Refining a nanobody against Ribonuclease BN

The surface of Ribonuclease BN that this nanobody covers is part helix and part loop, with aromatic side chains, methionines and proline lying beside lysines and arginines. All structures here are computed, and changes in binding are judged from those models, not measured at the bench.

Target sequence: MSYRCTILGCGSSGGVPRIGMNWGSCDPDNPKNRRLRCSALIERTGSGGRTSVLIDTSPDFREQILSTRLTALDGVLYTHDHADHTHGIDDLRMVAFAMKKRVDVYFNRETGESLKTRFKYCFETPAGSPYMPMLNGHEIDGLKPIAIAGGGGTISAQPVIQCHGSIQSLGYRVSNLAYSPDINDIPPQSIPLLEGLDVWIVDALRHTPHESHFSVKQALAWVERLKPKRTILTHMTSELDYETLVRQLPEGVEPAYDGMMISFT

Starting nanobody: EVQLVESGGGVVQPGGSLRLSCAASGFTLDDYFNYWYRQAAGIERELIASITFAGETGYVDSVKGRFTISRDNSENTMYLQMNSLRAEDTGLYYCATMDPLDPNAELVWGQGTLVTVSS

This is the structural model for those sequences.
Amino acid sequence: MSYRCTILGCGSSGGVPRIGMNWGSCDPDNPKNRRLRCSALIERTGSGGRTSVLIDTSPDFREQILSTRLTALDGVLYTHDHADHTHGIDDLRMVAFAMKKRVDVYFNRETGESLKTRFKYCFETPAGSPYMPMLNGHEIDGLKPIAIAGGGGTISAQPVIQCHGSIQSLGYRVSNLAYSPDINDIPPQSIPLLEGLDVWIVDALRHTPHESHFSVKQALAWVERLKPKRTILTHMTSELDYETLVRQLPEGVEPAYDGMMISFT
Amino acid sequence: EVQLVESGGGVVQPGGSLRLSCAASGFTLDDYFNYWYRQAAGIERELIASITFAGETGYVDSVKGRFTISRDNSENTMYLQMNSLRAEDTGLYYCATMDPLDPNAELVWGQGTLVTVSS
Repeated sequence: MSYRCTILGCGSSGGVPRIGMNWGSCDPDNPKNRRLRCSALIERTGSGGRTSVLIDTSPDFREQILSTRLTALDGVLYTHDHADHTHGIDDLRMVAFAMKKRVDVYFNRETGESLKTRFKYCFETPAGSPYMPMLNGHEIDGLKPIAIAGGGGTISAQPVIQCHGSIQSLGYRVSNLAYSPDINDIPPQSIPLLEGLDVWIVDALRHTPHESHFSVKQALAWVERLKPKRTILTHMTSELDYETLVRQLPEGVEPAYDGMMISFT
Repeated sequence: EVQLVESGGGVVQPGGSLRLSCAASGFTLDDYFNYWYRQAAGIERELIASITFAGETGYVDSVKGRFTISRDNSENTMYLQMNSLRAEDTGLYYCATMDPLDPNAELVWGQGTLVTVSS
């Protein structure tokens, strides 16, 4: 009832426009075509305030968090270890400082090993260094839900295993909303976790097939099977102009834009 | 201008107690990583206790259970309570601080205060 999801970025790994001012097929005069790298904020509001959970720390993390005016995060969930989902991790130090508490981050084993190798100082004090780490890393226990407590009550996030080319990524379900970035197929064991959705935010990279992401057509085929009440397409390249998609997509399916807010129960 | 001034050193008998203070000026202690180091004669300075901007504390094994680091944010002062003192605790005690927002920051040091544990 009191949940909100904010899409902080809905672009592909290079964003829209790409560096070099490449807008592709997107109308540069439409602000909904300016897309930061993928991240989403899930919040629960209660009598004690809010509980705020971020999914991924994109390279655009600072701009994305400033746009929300948040000074605290109750948890961060990682989908996988690719750069466009992780490279804002260093700026979590600023969040830890602002809230006077280490930031809790959650990942599967593979992602955790990758992040601890690439950003070791965030998690561990190096030998002979006085620097103290500002993140608490938590390895996800199989497919058990992750309970993140805060002022608005508990957010229970259900990990959902997804195919992402040669690797797996994690989607996350909170109540009747699921966030499924960086996906090209749904393994059979994950299908039940994506049933009964009010909102499905799902990867639709471009019109033509890609080995690690759904095309628009492939995402729509899954929408027909899963029948969510509302579908929002994310992780879109510069091939996908916002207004063109709005006119072409079937009822109940819409493209995301940065800053889009979705209330759900 | 960041400055740290230690006080409270002195001569004490084995088994005794001493409380060191580190007064900070030019910055707010609880915005930084804060440390106590000690240096015995002929040895490099060694980290013995730490407290984060979040109030989390850490200790080396040789002082754990005997020493307590604390911070009074209203006085902008850090403390080291030293109990059950031993002869090997004799040395110069330094407070130090580091900017948590810059993992490449250098430590800023106080001048040190001498602790002598002698029978």

Residues are numbered sequentially along each chain, not by an antibody scheme. Each step makes replacements in the baseline, the best nanobody so far, and is compared with it.

The first step puts histidine in place of Tyr35 and arginine in place of Pro103. In CDR1, Tyr35 hydrogen-bonds to the backbone of target Pro130 and rests against that proline and Met132. In CDR3, Pro103 touches target Tyr121 and Tyr131. Predicted affinity increases, and both replacements enter the baseline. His35 keeps the hold on Pro130 but lets go of Met132, while Arg103 keeps both tyrosines and reaches target Arg93. Nanobody Leu47 also meets target Gly128. A more compact hydrogen-bonding ring and a longer reach from CDR3 may each help, but their effects cannot be separated.

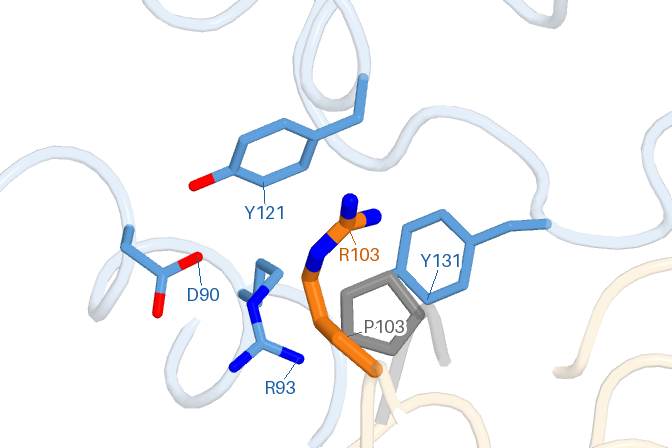
Arginine (orange) in place of Pro103 (gray), with target Asp90, Arg93, Tyr121 and Tyr131 in blue. Throughout, dashed lines are the polar contacts of just the one model drawn; the text counts only contacts that most of the models share.

Next, CDR2 receives glutamine in place of Thr52 and alanine in place of Phe53. Thr52 touches target Met132, and Phe53 lies against target Ala96, Phe97, Lys100 and Met134. Predicted affinity decreases sharply, so the baseline stands. The variant cannot be placed reliably on the target, leaving no contacts to inspect. Shrinking a well-surrounded ring to a methyl group plausibly removes important nonpolar packing, though the longer glutamine may also contribute.

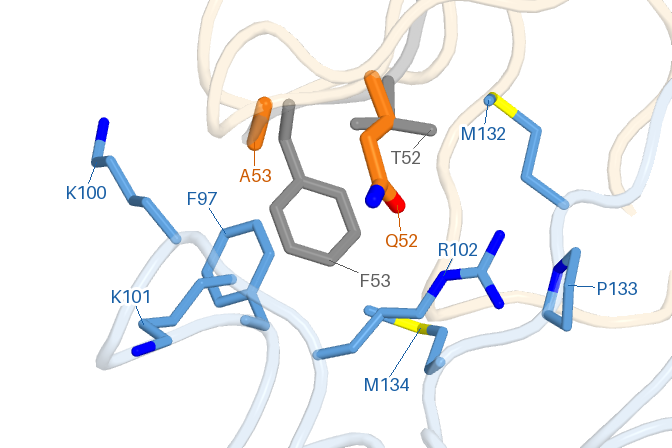
Alanine in place of Phe53 and glutamine in place of Thr52, with target residues including Phe97, Lys100, Met132 and Met134.

The third step tries asparagine in place of Asp31 and isoleucine in place of Thr57. Asp31, in CDR1, leans on target Phe97 and forms a salt bridge with Lys100, whereas Thr57, in CDR2, has no lasting partner. Predicted affinity is essentially unchanged, and neither replacement is kept. Asn31 still meets Phe97 and now hydrogen-bonds to Lys100, which nanobody Ala54 also touches. Ile57 finds no partner either. A neutral hydrogen bond seems able to stand in for the charge pair.

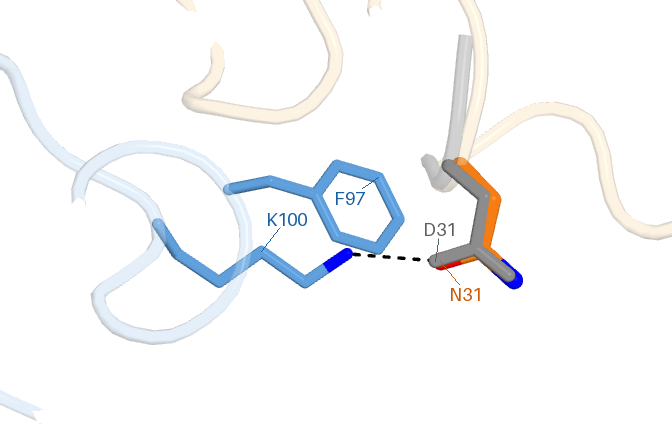
Asparagine in place of Asp31, with target Phe97 and Lys100.

Asparagine in place of Asp31 is then tried with tryptophan in place of Phe33 and arginine in place of Gly58. Phe33, in CDR1, sits against target Tyr131, Met132 and Met134, while Gly58, in CDR2, makes no consistent contact. The result is an increase in predicted affinity, and all three carry forward. Asn31 behaves as before, Trp33 covers the same residues as the phenylalanine, and Arg58 extends to target Thr125 and Met132. In CDR3, Arg103 gains a salt bridge with target Asp90 and stops packing against Tyr131, and Pro100 loses its backbone hydrogen bond to that tyrosine. Since Asn31 made little apparent difference earlier, the broader ring, the new arginine or both probably account for the gain.

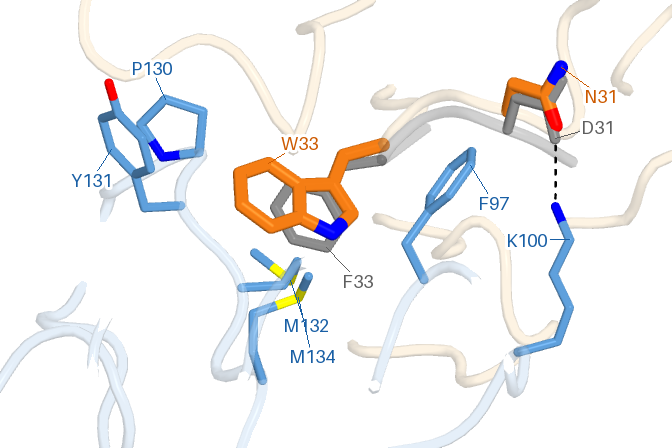
Tryptophan in place of Phe33 and asparagine in place of Asp31, with target Phe97, Lys100, Pro130, Tyr131, Met132 and Met134.

The fifth step places tryptophan at Phe53, glutamine at Glu56 and histidine at Arg58, all in CDR2. Phe53 occupies the patch around target Phe97, Glu56 forms a salt bridge with target Arg102, and Arg58 spans target Thr125 and Met132. Predicted affinity decreases steeply, and the variant is dropped. Trp53 keeps the old partners and even hydrogen-bonds to the Phe97 backbone, but Gln56 only grazes Arg102, His58 hardly reaches Met132, and nanobody Asn31 loses its bond to target Lys100. These losses probably outweigh the added hydrogen bond.

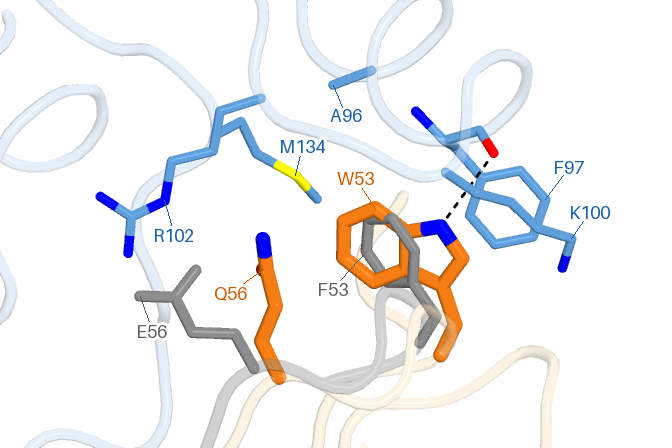
Tryptophan in place of Phe53 and glutamine in place of Glu56, with target Ala96, Phe97, Lys100, Arg102 and Met134.

The next variant has methionine in place of Trp33, lysine in place of His35 and tyrosine in place of Leu101. Trp33 and His35 hold the target loop from Pro130 to Met134. Leu101, in CDR3, nestles against target Met94 and Phe97 and bonds through its backbone to Arg93. A large decrease in predicted affinity leaves the baseline as it was. No dependable bound arrangement emerges, so the cause is uncertain. Losing a broad ring, bringing a charge beside a proline and crowding the helix are all possibilities.

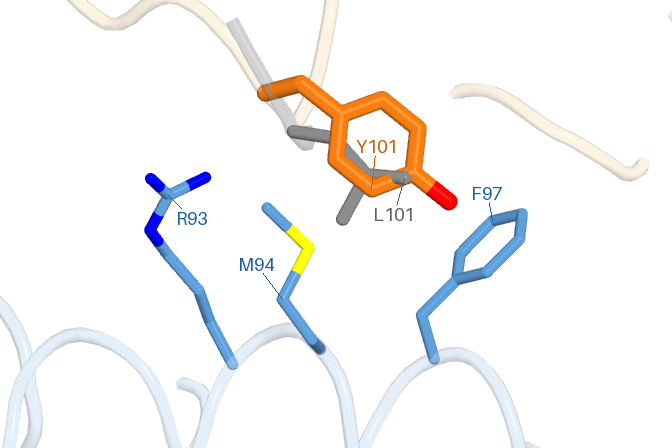
Tyrosine in place of Leu101, overlaid on the baseline's pose, with target Arg93, Met94 and Phe97.

Step seven puts isoleucine in place of Thr52, which touches target Met132, and glycine in place of Ala54, which only brushes target Lys100 and Lys101. Predicted affinity decreases greatly, and the pair is discarded. The contacts do not explain this. Ile52 still meets Met132, Gly54 still brushes Lys100, nanobody Asp30 gains a salt bridge to Lys100, and nanobody Phe53 reaches Lys101. Extra bulk at 52 or a floppier loop with glycine might be responsible.

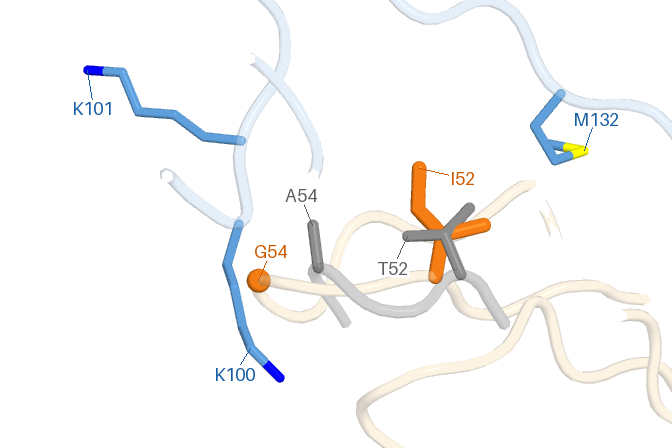
Isoleucine in place of Thr52 and glycine in place of Ala54, with target Lys100, Lys101 and Met132.

Then come methionine in place of Trp33, tyrosine in place of Phe53 and glutamine in place of Arg58. Both old rings contact target Met134, while Trp33 and Arg58 share target Met132. Predicted affinity decreases, and the baseline holds. Met33 and Gln58 touch only Met132, and Tyr53 keeps target Phe97 and Lys100 but loses Ala96 and Met134. Nanobody Ser50 and Leu107 also lose their grip on the target loop, although Glu56 and Asp102 gain contacts there. Thinner nonpolar packing is the likely cost.

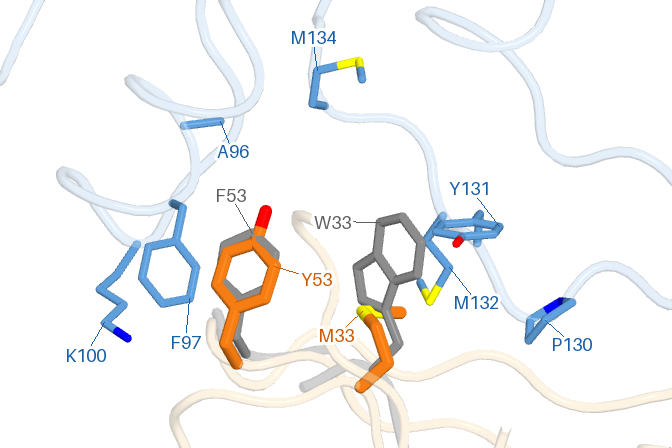
Tyrosine in place of Phe53 and methionine in place of Trp33, with target residues including Ala96, Phe97, Tyr131, Met132 and Met134.

The ninth step pairs methionine in place of Trp33 with glutamine in place of Asn31. The tryptophan covers target Tyr131, Met132 and Met134, and the asparagine engages target Phe97 and Lys100. Here too predicted affinity decreases, and nothing is kept. Gln31 touches Phe97 but makes no hydrogen bond to Lys100. Met33 again reaches only Met132, and nanobody Ser50 and Leu107 again lose contact. The repeated pattern suggests that a flexible chain at 33 cannot seat the target loop as a flat ring does.

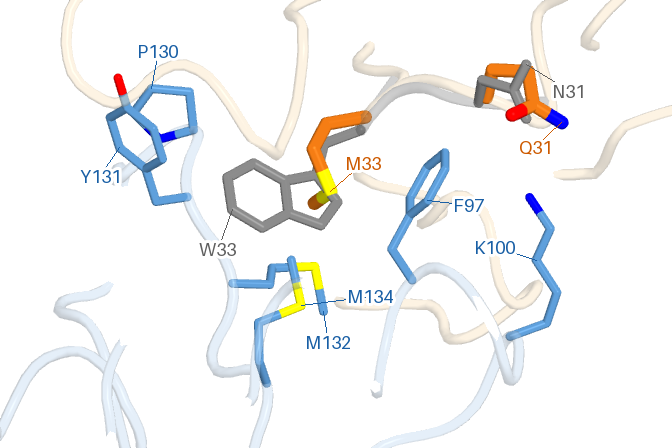
Methionine in place of Trp33 and glutamine in place of Asn31, with target Phe97, Lys100, Pro130, Tyr131, Met132 and Met134.

Step ten has serine in place of Thr52, beside target Met132, and leucine in place of Met98, a CDR3 residue lying on target Pro130 and Tyr131. Predicted affinity increases, making this the baseline. Both new residues keep the old partners, and nanobody Leu47 parts from target Gly128, so the contacts offer no clear explanation. Serine may leave Met132 more room, or leucine, being less flexible than methionine, may give up less freedom on binding.

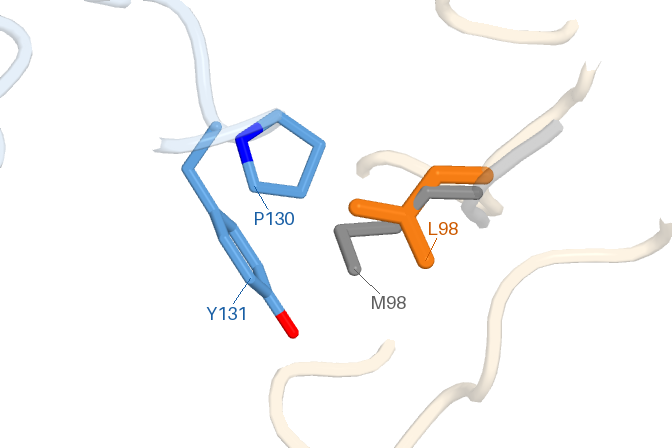
Leucine in place of Met98, with target Pro130 and Tyr131.

The following step uses threonine in place of Ser50 in CDR2 and valine in place of Leu107 in CDR3. Ser50 touches target Met132, and Leu107 touches target Pro130. There is a decrease in predicted affinity, so both are set aside. Thr50 still meets Met132, now joined by nanobody Glu56, but Val107 falls out of contact and nanobody Arg103 leaves target Tyr121. Valine appears too short to reach the proline, and threonine's extra methyl group may also matter.

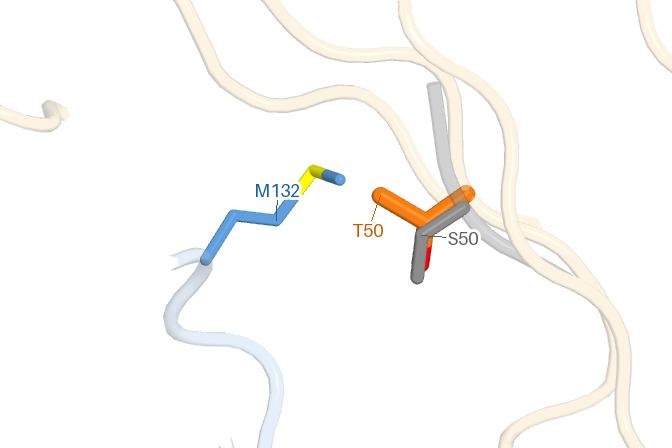
Threonine in place of Ser50, with target Met132.

Step twelve brings methionine in place of Ser50, next to target Met132, and tryptophan in place of Leu98, next to target Pro130 and Tyr131. Predicted affinity decreases sharply, and the baseline stays. Yet Met50 adds Pro130 to its partners, Trp98 retains the leucine's, and nanobody Glu56 and Arg58 gain target Met132 and Pro133, respectively. Contacts alone do not account for the drop. The larger side chains may overfill a space that was already snug.

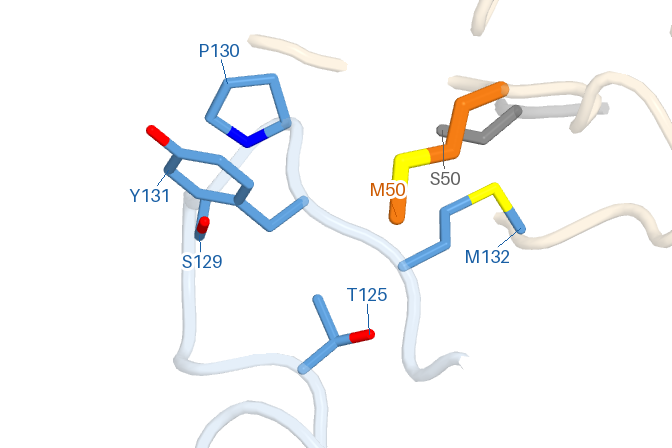
Methionine in place of Ser50, with target Thr125, Ser129, Pro130, Tyr131 and Met132.

Next are isoleucine in place of His35, which hydrogen-bonds to the backbone of target Pro130, and glutamine in place of Ser52, which touches target Met132. With this pair predicted affinity decreases, and neither carries forward. Ile35 lies against Pro130, but its side chain cannot hydrogen-bond. Gln52 keeps Met132 and bonds to the backbone of target Pro133. Neighbouring contacts shift both ways, with nanobody Asn31, Ala54 and Arg58 each losing packing. The missing bond at 35, displacement by the longer residue at 52, or both could be the cause.

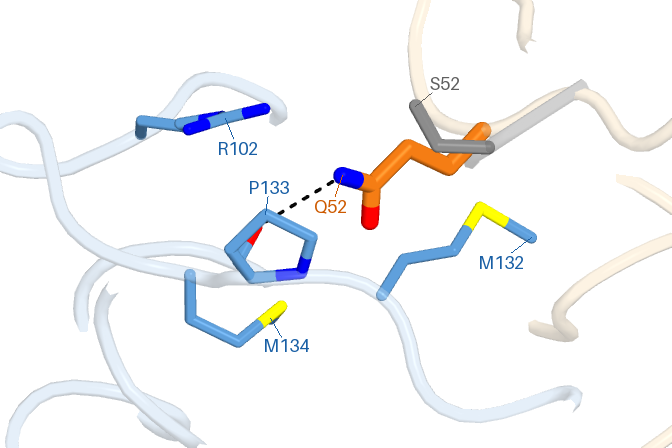
Glutamine in place of Ser52, with target Arg102, Met132, Pro133 and Met134.

Step fourteen puts methionine in place of Ile51, a CDR2 residue that just skims target Met132, and lysine in place of Leu98, which rests on target Pro130 and Tyr131. Predicted affinity decreases, and the baseline is retained. Met51 remains marginal, Lys98 keeps Pro130 but loses Tyr131, and nanobody Leu47 regains target Gly128. A charge in a nonpolar spot is the likelier problem, although an effect of Met51 within the nanobody cannot be excluded.

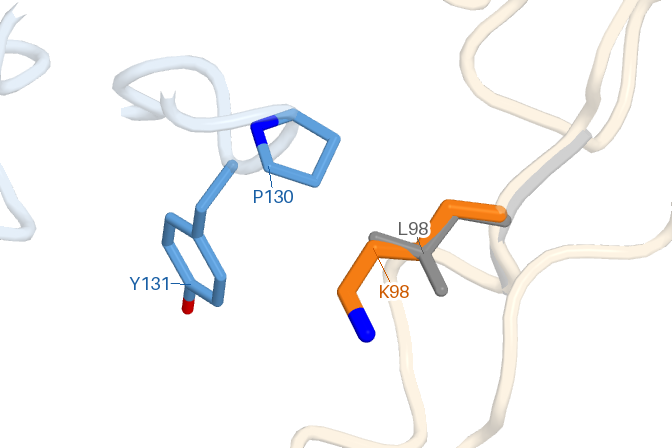
Lysine in place of Leu98, with target Pro130 and Tyr131.

The best design overall is the one from step ten, carrying Asn31, Trp33, His35, Ser52, Arg58, Leu98 and Arg103. Its predicted affinity is far above that of the starting nanobody, and its interface is modelled with confidence.

Final nanobody: EVQLVESGGGVVQPGGSLRLSCAASGFTLDNYWNHWYRQAAGIERELIASISFAGETRYVDSVKGRFTISRDNSENTMYLQMNSLRAEDTGLYYCATLDPLDRNAELVWGQGTLVTVSS

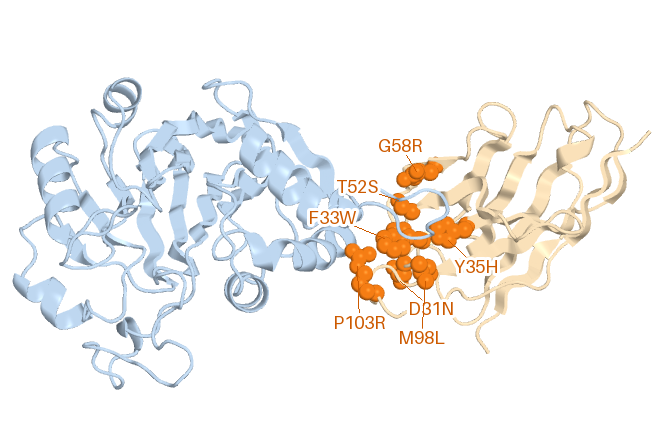
The whole final complex, with the target pale blue, the nanobody pale orange and the side chains that differ from the start as orange spheres.

Because replacements always came in groups, the preferences at single positions are inferences. On the target loop from Pro130 to Met134, the predictions favor a nanobody with a broad aromatic ring at 33, a hydrogen-bonding histidine at 35, small serines at 50 and 52, and leucines at 98 and 107. Around target Phe97, they favor keeping nanobody Phe53 and Leu101, with a short polar side chain at 31 to engage target Lys100. At the edges, the best model pairs nanobody Glu56 with target Arg102 and nanobody Arg103 with target Asp90, while nanobody Arg58 reaches target Thr125. The predictions disfavor losing the ring at 33, adding bulk at 50 or 52, putting a large or charged residue at 98, shortening 107, and giving up the polar links at 35 and 56. On this surface they appear to reward a close fit more than additional contacts.